Q: The target is an acyl-CoA thioesterase from Candidatus Hydrogenedentes, with this sequence: MQRAQGGARPLLVGRPIQIQPYDIDFAAHVNNAVYVRWLEDLRMDMLRAYCPMRPLMEEGLAPVVAATHIRYVKPLKLFDAPVGRMWCAEMGRATLTLEAEIAVGDTVYTAATQRVMMVNWRTEKAARVPLELRERFAREAGP

The starting binder is a nanobody, numbered sequentially along its chain: DVQLVESGGGLVQPGGSLRLSCAASESISGILALAWYRQGPGEQRELVAVIFPRGGTLYADSVKGRFTISRDNAKNMVYLLMSNLRPEDTAVYYCNRPDSGPWGQGTQVTVSS

Predicted structure:
């Protein structure tokens, strides 16, 4: 298990988030389930940015989310314009610990952690994290 | 569309065994993966085990060697056989497809002396 050091954010991705009227509950706040979908979008961005997604998926490689923790610091509302960011904080042989923040300006509204296990659909076994992700993590994780 | 209903929870002593059952409302032979999750007091819901169509299995490190997931497609059932239970296995256990919602009511397992 290798951990990112010194405030490093390996495999960083970011995206603006557009809050839609159907994301809002009767209390005028973003529904909790919407946050989970935004985390999935960020994970897909990470895969697209850093590895050859199509060949890997054709070989049977897919991530499985083993655990999700979301801390709701401040509620997002319809007209907020947040940016989501996600990075890899720890990497094992077949596992990644992803951290994420959803922020408006400099204020973090939501912080999240997801533990991900790589699996291969064809072999039905745990799979090693793709080489491309492992190499970039090693370069970006700090000393 | 498949409804999954958990059962078989209860109170057991440390070192004991328990078998959880997950009954599906429809055939599971076409379902690619089925899983057990658990959520302990004040904890996050976590993956415990996965079973794939051809019998492949994956386990969380905390349960490896003690728990066994299985499926019976003819009966539309998924099972979790839990052995050598520990107090930290106390949780509500849920059956679902991986990365799927919504969640059922689950079945409570309490490991206590």
């Amino acid at each position: 298990m290798q951990r990112a050091q010194g405030g490093a954010r390996p495999l960083l991705v970011g995206r603006p988030i557009q809050i839609q009227p159907y994301d809002i509950d009767f209390a005028a706040h973003v529904n909790n389930a919407v946050y989970v979908r935004w985390l999935e979008d960020l994970r897909m961005d990470m895969l697209r940015a850093y590895c050859p997604m199509r060949p890997l998926m054709e070989e049977g490689l897919a991530p499985v989310v083993a655990a999700t923790h979301i801390r709701y610091v401040k509620p997002l509302k319809l007209f907020d314009a947040p940016v989501g960011r996600m990075w890899c904080a720890e990497m094992g042989r077949a596992t990644l610990t992803l951290e994420a923040e959803i922020a408006v300006g400099d204020t973090v509204y939501t912080a999240a952690t997801q533990r991900v296990m790589m699996v291969n659909w064809r072999t039905e076994k745990a799979a090693r994290v793709p080489l491309e992700l492992r190499e970039r993590f090693a370069r970006e994780a700090g000393p | 569309d498949v409804q999954l209903v958990e059962s078989g929870g209860g109170l057991v002593q440390p070192g004991g065994s328990l078998r959880l059952s997950c009954a599906a409302s429809e055939s599971i032979s076409g379902i690619l993966a089925l899983a057990w999750y658990r959520q302990g007091p004040g904890e996050q819901r976590e993956l415990v085990a996965v079973i794939f169509p051809r019998g492949g299995t994956l386990y969380a490190d905390s349960v490896k060697g003690r728990f066994t997931i299985s499926r019976d497609n003819a009966k539309n059932m998924v099972y979790l056989l839990m052995s050598n239970l520990r107090p930290e296995d106390t949780a509500v256990y849920y059956c679902n497809r991986p990365d799927s919602g919504p969640w059922g009511q689950g079945t409570q397992v309490t490991v206590s002396s």

Where do they meet?

A: The target's site includes a strand from Ala62 to His69, helical residues from Val36 to Leu47, and a stretch from Val116 to Ala126 that loops out at Trp121. The binder's framework Leu47 pairs its backbone with target Ala66, CDR1 rests on target Trp121, and CDR2 gathers around target Glu124, with which binder Arg54 forms a salt bridge. All structures and outcomes here are computed by a prediction model, and real binding may differ.

Q: Each round mutates the parent sequence, the best binder so far. Which direction does predicted binding move with tyrosine in place of Gly56, valine in place of Leu58 and glutamate in place of Asp99?

A: Sharply downward, with no reliable pose. In the parent, CDR2's Gly56 hydrogen-bonds through its backbone to target Glu124, Leu58 lies against target Val119, Lys125 and Ala126, and CDR3's Asp99 bonds to the backbone of target Val65. Any of the mutations could be responsible.

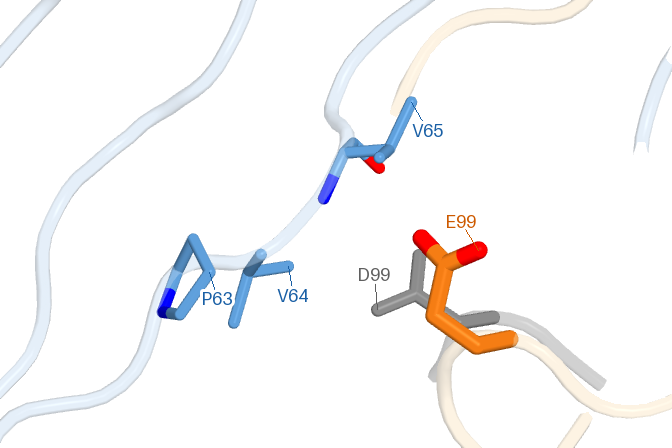
Glutamate in place of Asp99, overlaid on the parent's pose near target Pro63, Val64 and Val65, with the old side chain gray, the new orange and the target blue. Here and below, any dashes link polar atoms that lie close in one sampled model; a bond that most other predictions lack is treated as absent in the text.

Q: Give a verdict on glycine in place of Leu58: is predicted binding tighter, looser or the same?

A: Much looser. The model cannot place the binder with confidence. Glycine has no side chain to cover target Val119 and Ala126, so nonpolar packing there probably matters.

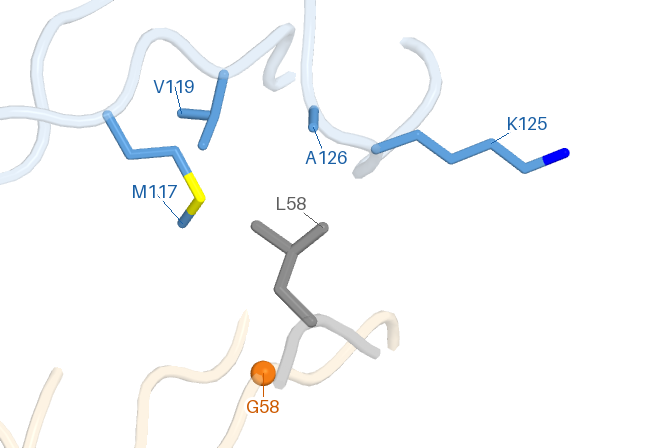
Glycine in place of Leu58, with target Met117, Val119, Lys125 and Ala126.

Q: Is modelled binding better with tyrosine in place of Phe52, histidine in place of Pro53 and tyrosine in place of Asp99?

A: No, far worse, and the pose becomes uncertain. In the parent's CDR2, Phe52 presses against target Trp121 and Glu124, while Pro53 only grazes Glu124. An added hydroxyl might crowd position 52, but nothing isolates that.

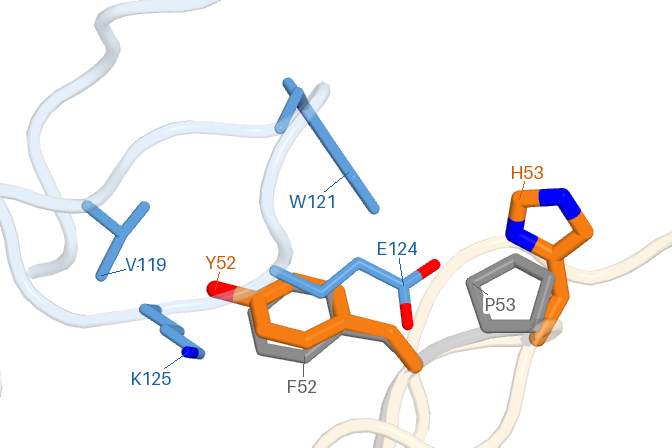
Tyrosine in place of Phe52 and histidine in place of Pro53, overlaid on the parent's pose near target Val119, Trp121, Glu124 and Lys125.

Q: Are phenylalanine in place of Ala33, arginine in place of Pro53 and asparagine in place of Ser100 expected to strengthen binding?

A: Yes, and this becomes the parent sequence. CDR1's Ala33 touches target Trp121, whereas Phe33 also reaches target Val64, plausibly filling a hydrophobic gap. Position 53 remains marginal, and position 100 still has no lasting contact. Binder Leu58 gains target Met117, and Asp99 loses its hydrogen bond. The contacts point to Phe33, though the mutations come together.

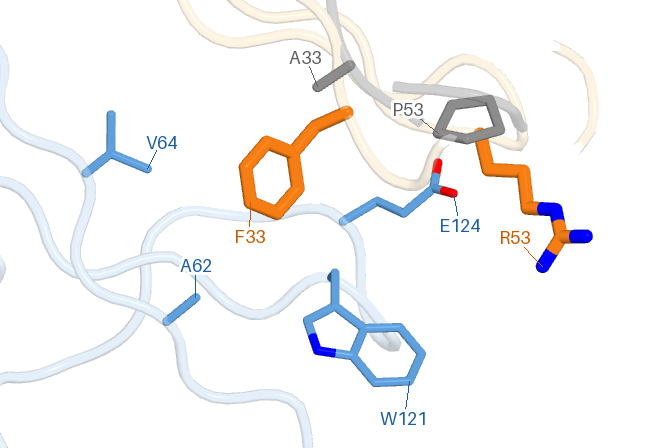
Phenylalanine in place of Ala33 and arginine in place of Pro53, with target Ala62, Val64, Trp121 and Glu124.

Q: What's leucine in place of Phe52 predicted to do to binding?

A: Greatly diminish it, leaving no trustworthy pose. Phe52 now sits against target Val119, Trp121 and Glu124. Leucine is also hydrophobic, so the ring's size and flat shape seem to count.

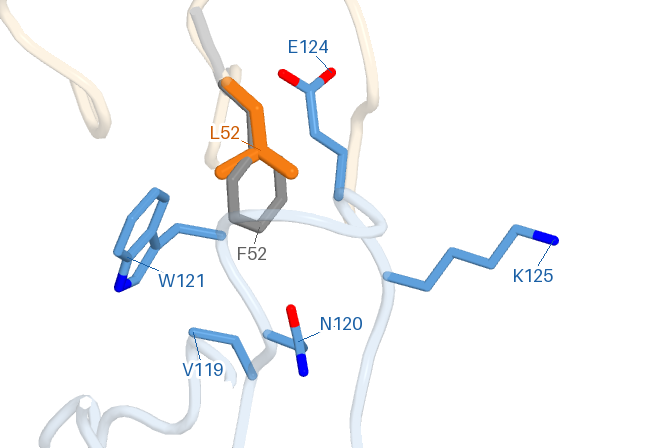
Leucine in place of Phe52, overlaid on the parent's pose near target Val119, Trp121 and Glu124.

Q: What's the expected effect of asparagine in place of Phe52, asparagine in place of Gly55 and arginine in place of Gly56?

A: A large loss in binding, without a settled pose. The ring goes, as do the glycines whose backbones bond to target Glu124. Glycine allows turns that other residues resist, so the loop's shape may suffer too.

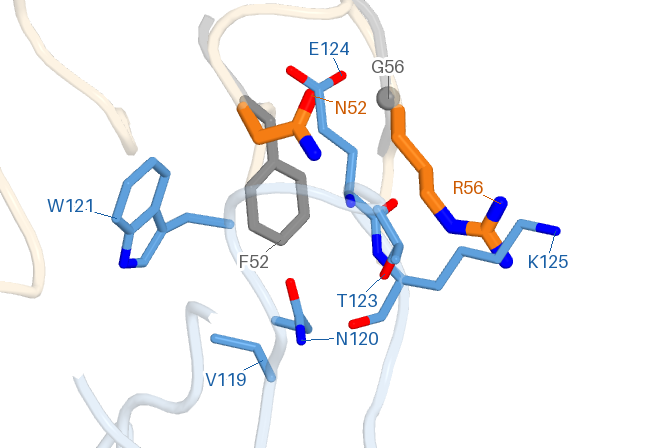
Asparagine in place of Phe52 and arginine in place of Gly56, overlaid on the parent's pose near target Val119, Trp121 and Glu124.

Q: Which way does modelled binding move with tyrosine in place of Arg53, glutamate in place of Gly56 and asparagine in place of Leu58?

A: Far downward, with no dependable placement. Glu56 could repel target Glu124, and polar Asn58 seems ill suited to leucine's spot on target Met117 and Val119. Their shares cannot be separated.

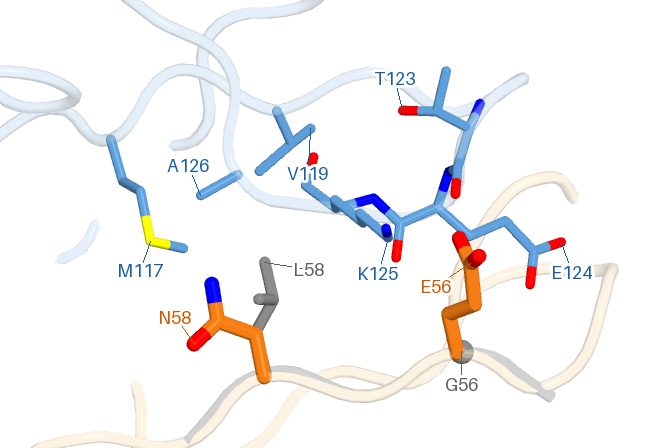
Asparagine in place of Leu58 and glutamate in place of Gly56, overlaid on the parent's pose near target Met117, Val119, Glu124 and Ala126.

Q: Is predicted binding tighter, looser or the same with valine in place of Leu32, tryptophan in place of Phe52 and proline in place of Gly55?

A: Much looser, and the model finds no convincing pose. CDR1's Leu32 and Phe52 both lean on target Trp121. Valine may be too short and tryptophan too bulky, while proline lacks the backbone NH that glycine can offer target Glu124.

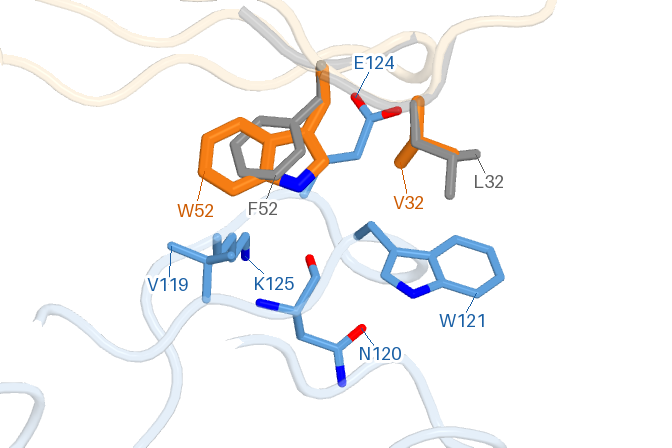
Tryptophan in place of Phe52 and valine in place of Leu32, overlaid on the parent's pose near target Val119, Trp121 and Glu124.

Q: Is computed binding better with aspartate in place of Phe33, or not?

A: It's far worse. The packing on target Val64 and Trp121 gives way to a negative charge near target Glu124, which probably repels it. Binder Leu32 also loses Trp121, although Pro98 picks it up.

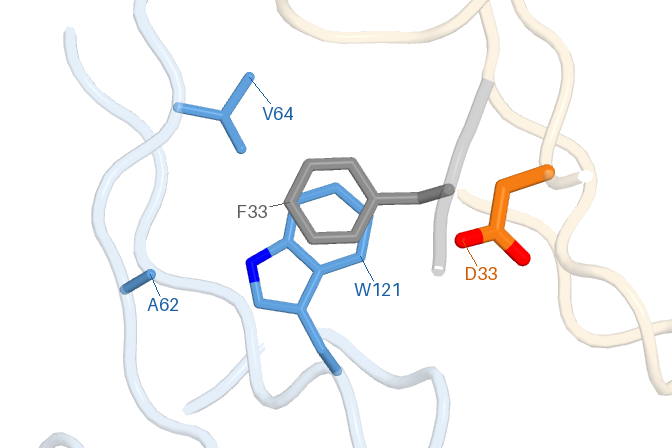
Aspartate in place of Phe33, with target Ala62, Val64 and Trp121.

Q: Is tryptophan in place of Asp99 expected to strengthen binding?

A: Yes, and it joins the parent sequence. Asp99 has no stable contact by now. Trp99 nestles among target Arg43, Met44, Leu47, Pro63, Val65 and Val116, and its backbone bonds to Arg43. That largely hydrophobic pocket plausibly suits a big ring better than a charge.

Binder Arg45 and Pro98 also gain backbone pairing with target Thr68 and Val65, respectively, and Asn100 meets target Glu40. In exchange, Gly55 loses its hydrogen bond and Leu58 loosens its hold.

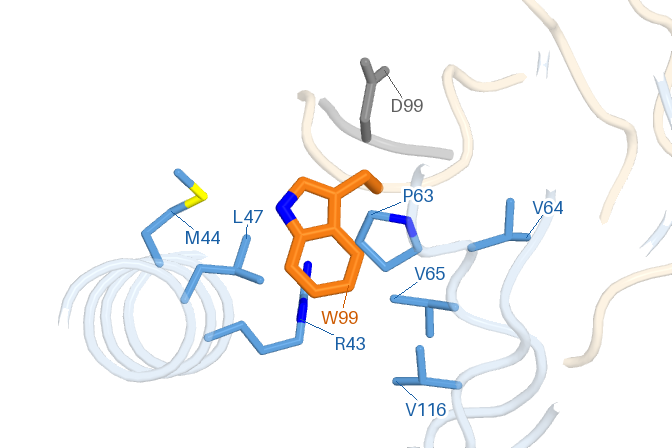
Tryptophan in place of Asp99, with the old binder overlaid on the new pose near target Arg43, Met44, Leu47, Pro63, Val65 and Val116.

Q: In this parent, what's glycine in place of Leu58 predicted to do to binding?

A: Greatly diminish it, with no credible pose. Leu58 now only brushes target Met117, Val119 and Ala126, so its contacts don't explain a loss this large. It may also support CDR2's shape.

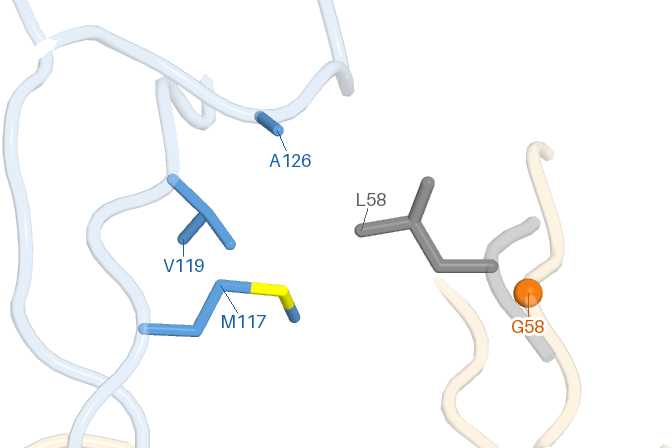
Glycine in place of Leu58, with target Met117, Val119 and Ala126.

Q: What's the expected effect of histidine in place of Phe52?

A: A large loss in binding, and the pose is in doubt. Histidine keeps a flat ring, but a smaller, more polar one. The surface formed by target Val119, Trp121 and Glu124 appears to need both phenylalanine's shape and its hydrophobicity.

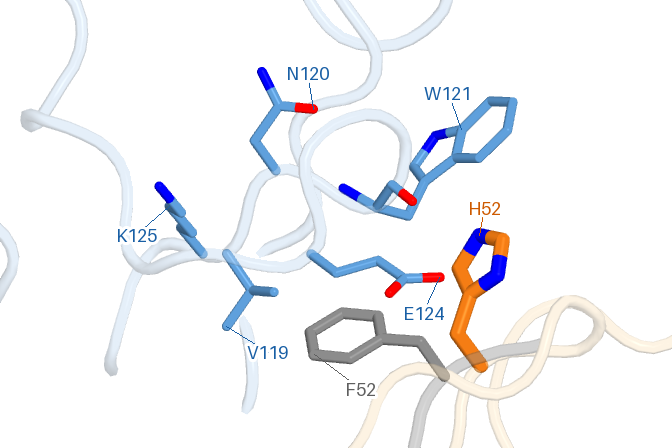
Histidine in place of Phe52, with target Val119, Trp121 and Glu124.

Q: Which direction does predicted binding take with lysine in place of Gly55, isoleucine in place of Leu58 and alanine in place of Gly101?

A: Downward. Lys55 gains a backbone bond to target Glu124, and Ile58 packs more fully on target Met117, Val119, Lys125 and Ala126. But CDR3's Ala101 lacks glycine's backbone bond to target Glu40. Binder Tyr37 and Pro98 also lose their bonds to target Val65, and Trp99 its bond to target Arg43. Those losses may outweigh the gains, though no single mutation can be blamed.

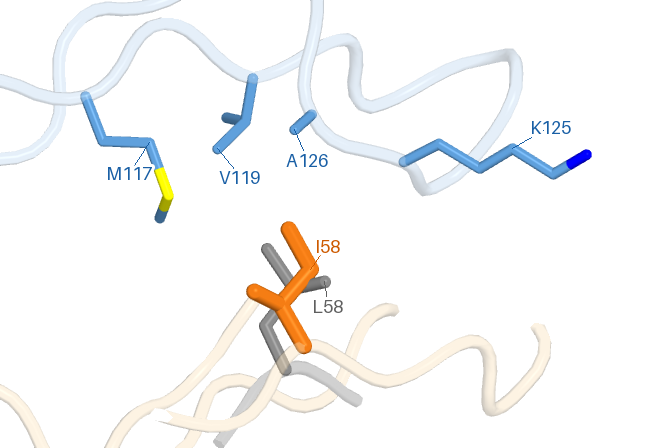
Isoleucine in place of Leu58, with target Met117, Val119, Lys125 and Ala126.

Q: What's the verdict on modelled binding with alanine in place of Phe52, tyrosine in place of Leu58 and glycine in place of Trp99?

A: Much looser, with no reliable placement. The mutations take one ring off target Trp121, empty the pocket by target Met44 and add bulk near target Val119. Each could contribute.

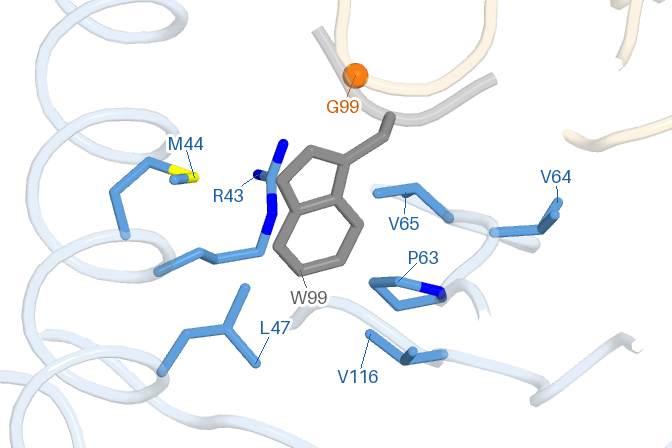
Glycine in place of Trp99, overlaid on the parent's pose near target Arg43, Met44, Leu47, Pro63, Val65 and Val116.

Q: Is predicted binding better with serine in place of Arg53?

A: Not better; it's about the same, so the parent stays. Both residues merely skim target Glu124, which suggests that arginine's charge contributes little here.

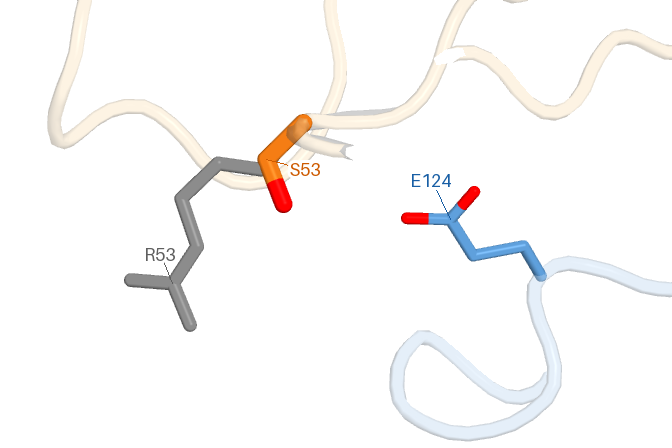
Serine in place of Arg53, with target Glu124.

Q: Are tyrosine in place of Phe52, threonine in place of Arg54 and leucine in place of Gly55 expected to strengthen binding?

A: No, they probably weaken it greatly, and no firm pose emerges. Arg54 bonds to the backbone of target Arg122 and forms the salt bridge with target Glu124, which short, neutral threonine cannot do. The changes at 52 and 55 prevent a clean test of that bridge.

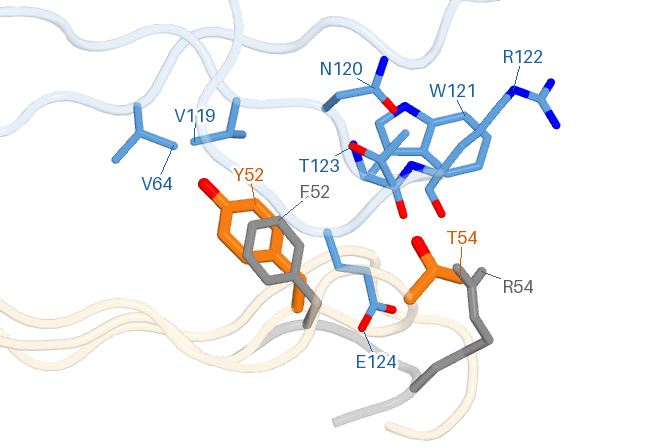
Tyrosine in place of Phe52 and threonine in place of Arg54, overlaid on the parent's pose near target Trp121, Arg122 and Glu124.

Q: What are serine in place of Leu32, valine in place of Phe52 and asparagine in place of Arg53 predicted to do to binding?

A: Diminish it severely, leaving the pose unresolved. Leu32 and Phe52 both give way to smaller residues, probably stripping packing from target Trp121.

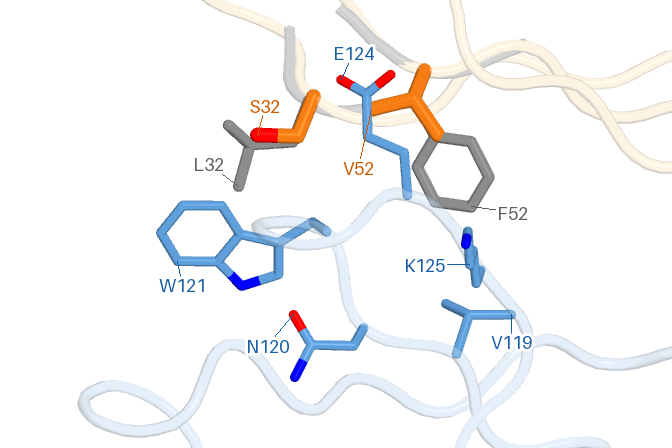
Valine in place of Phe52 and serine in place of Leu32, overlaid on the parent's pose near target Val119, Trp121 and Glu124.

Q: What's the expected effect of phenylalanine in place of Leu32?

A: A loss in binding. Both side chains rest on target Trp121, so the contacts don't reveal why. The rigid ring may fit less well.

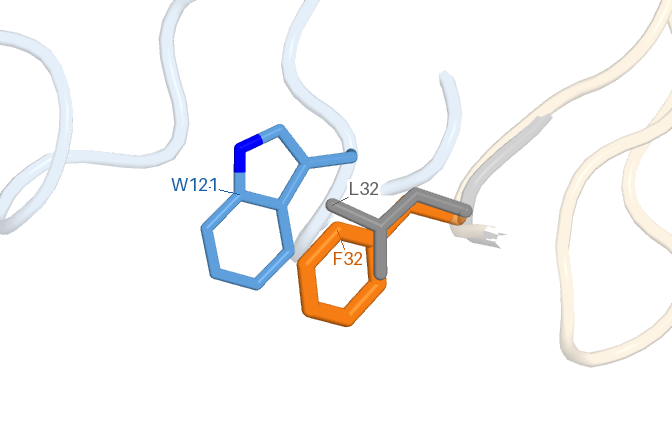
Phenylalanine in place of Leu32, with target Trp121.

Q: Which design comes out best?

A: The parent carrying Phe33, Arg53, Trp99 and Asn100, which has a confidently modelled interface and is predicted to bind far better than the start: DVQLVESGGGLVQPGGSLRLSCAASESISGILFLAWYRQGPGEQRELVAVIFRRGGTLYADSVKGRFTISRDNAKNMVYLLMSNLRPEDTAVYYCNRPWNGPWGQGTQVTVSS

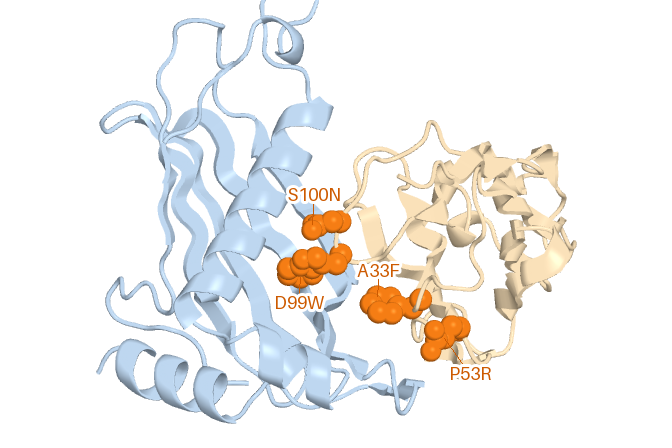
The final complex, with the target pale blue, the binder pale orange and side chains that differ from the start as orange spheres.

Q: What does this target want from a binder?

A: The predictions favor hydrophobic side chains of the right shape: tryptophan at binder position 99 in the pocket by target Met44 and Val65, phenylalanine at 33 against target Val64 and Trp121, and Leu32 and Phe52 also on Trp121. They favor keeping Leu58, even where its contact is light.

The best model also pairs binder Arg45, Leu47 and Pro98 with the target's strand, holds target Glu124 with Arg54 and Gly56, and bonds Gly101 to target Glu40, although none of these is tested alone. Position 53 accepts serine about as well as arginine.

The predictions argue against aspartate at 33, glycine at 58, phenylalanine at 32 and replacing Phe52, where even leucine or histidine is expected to cost a great deal of binding.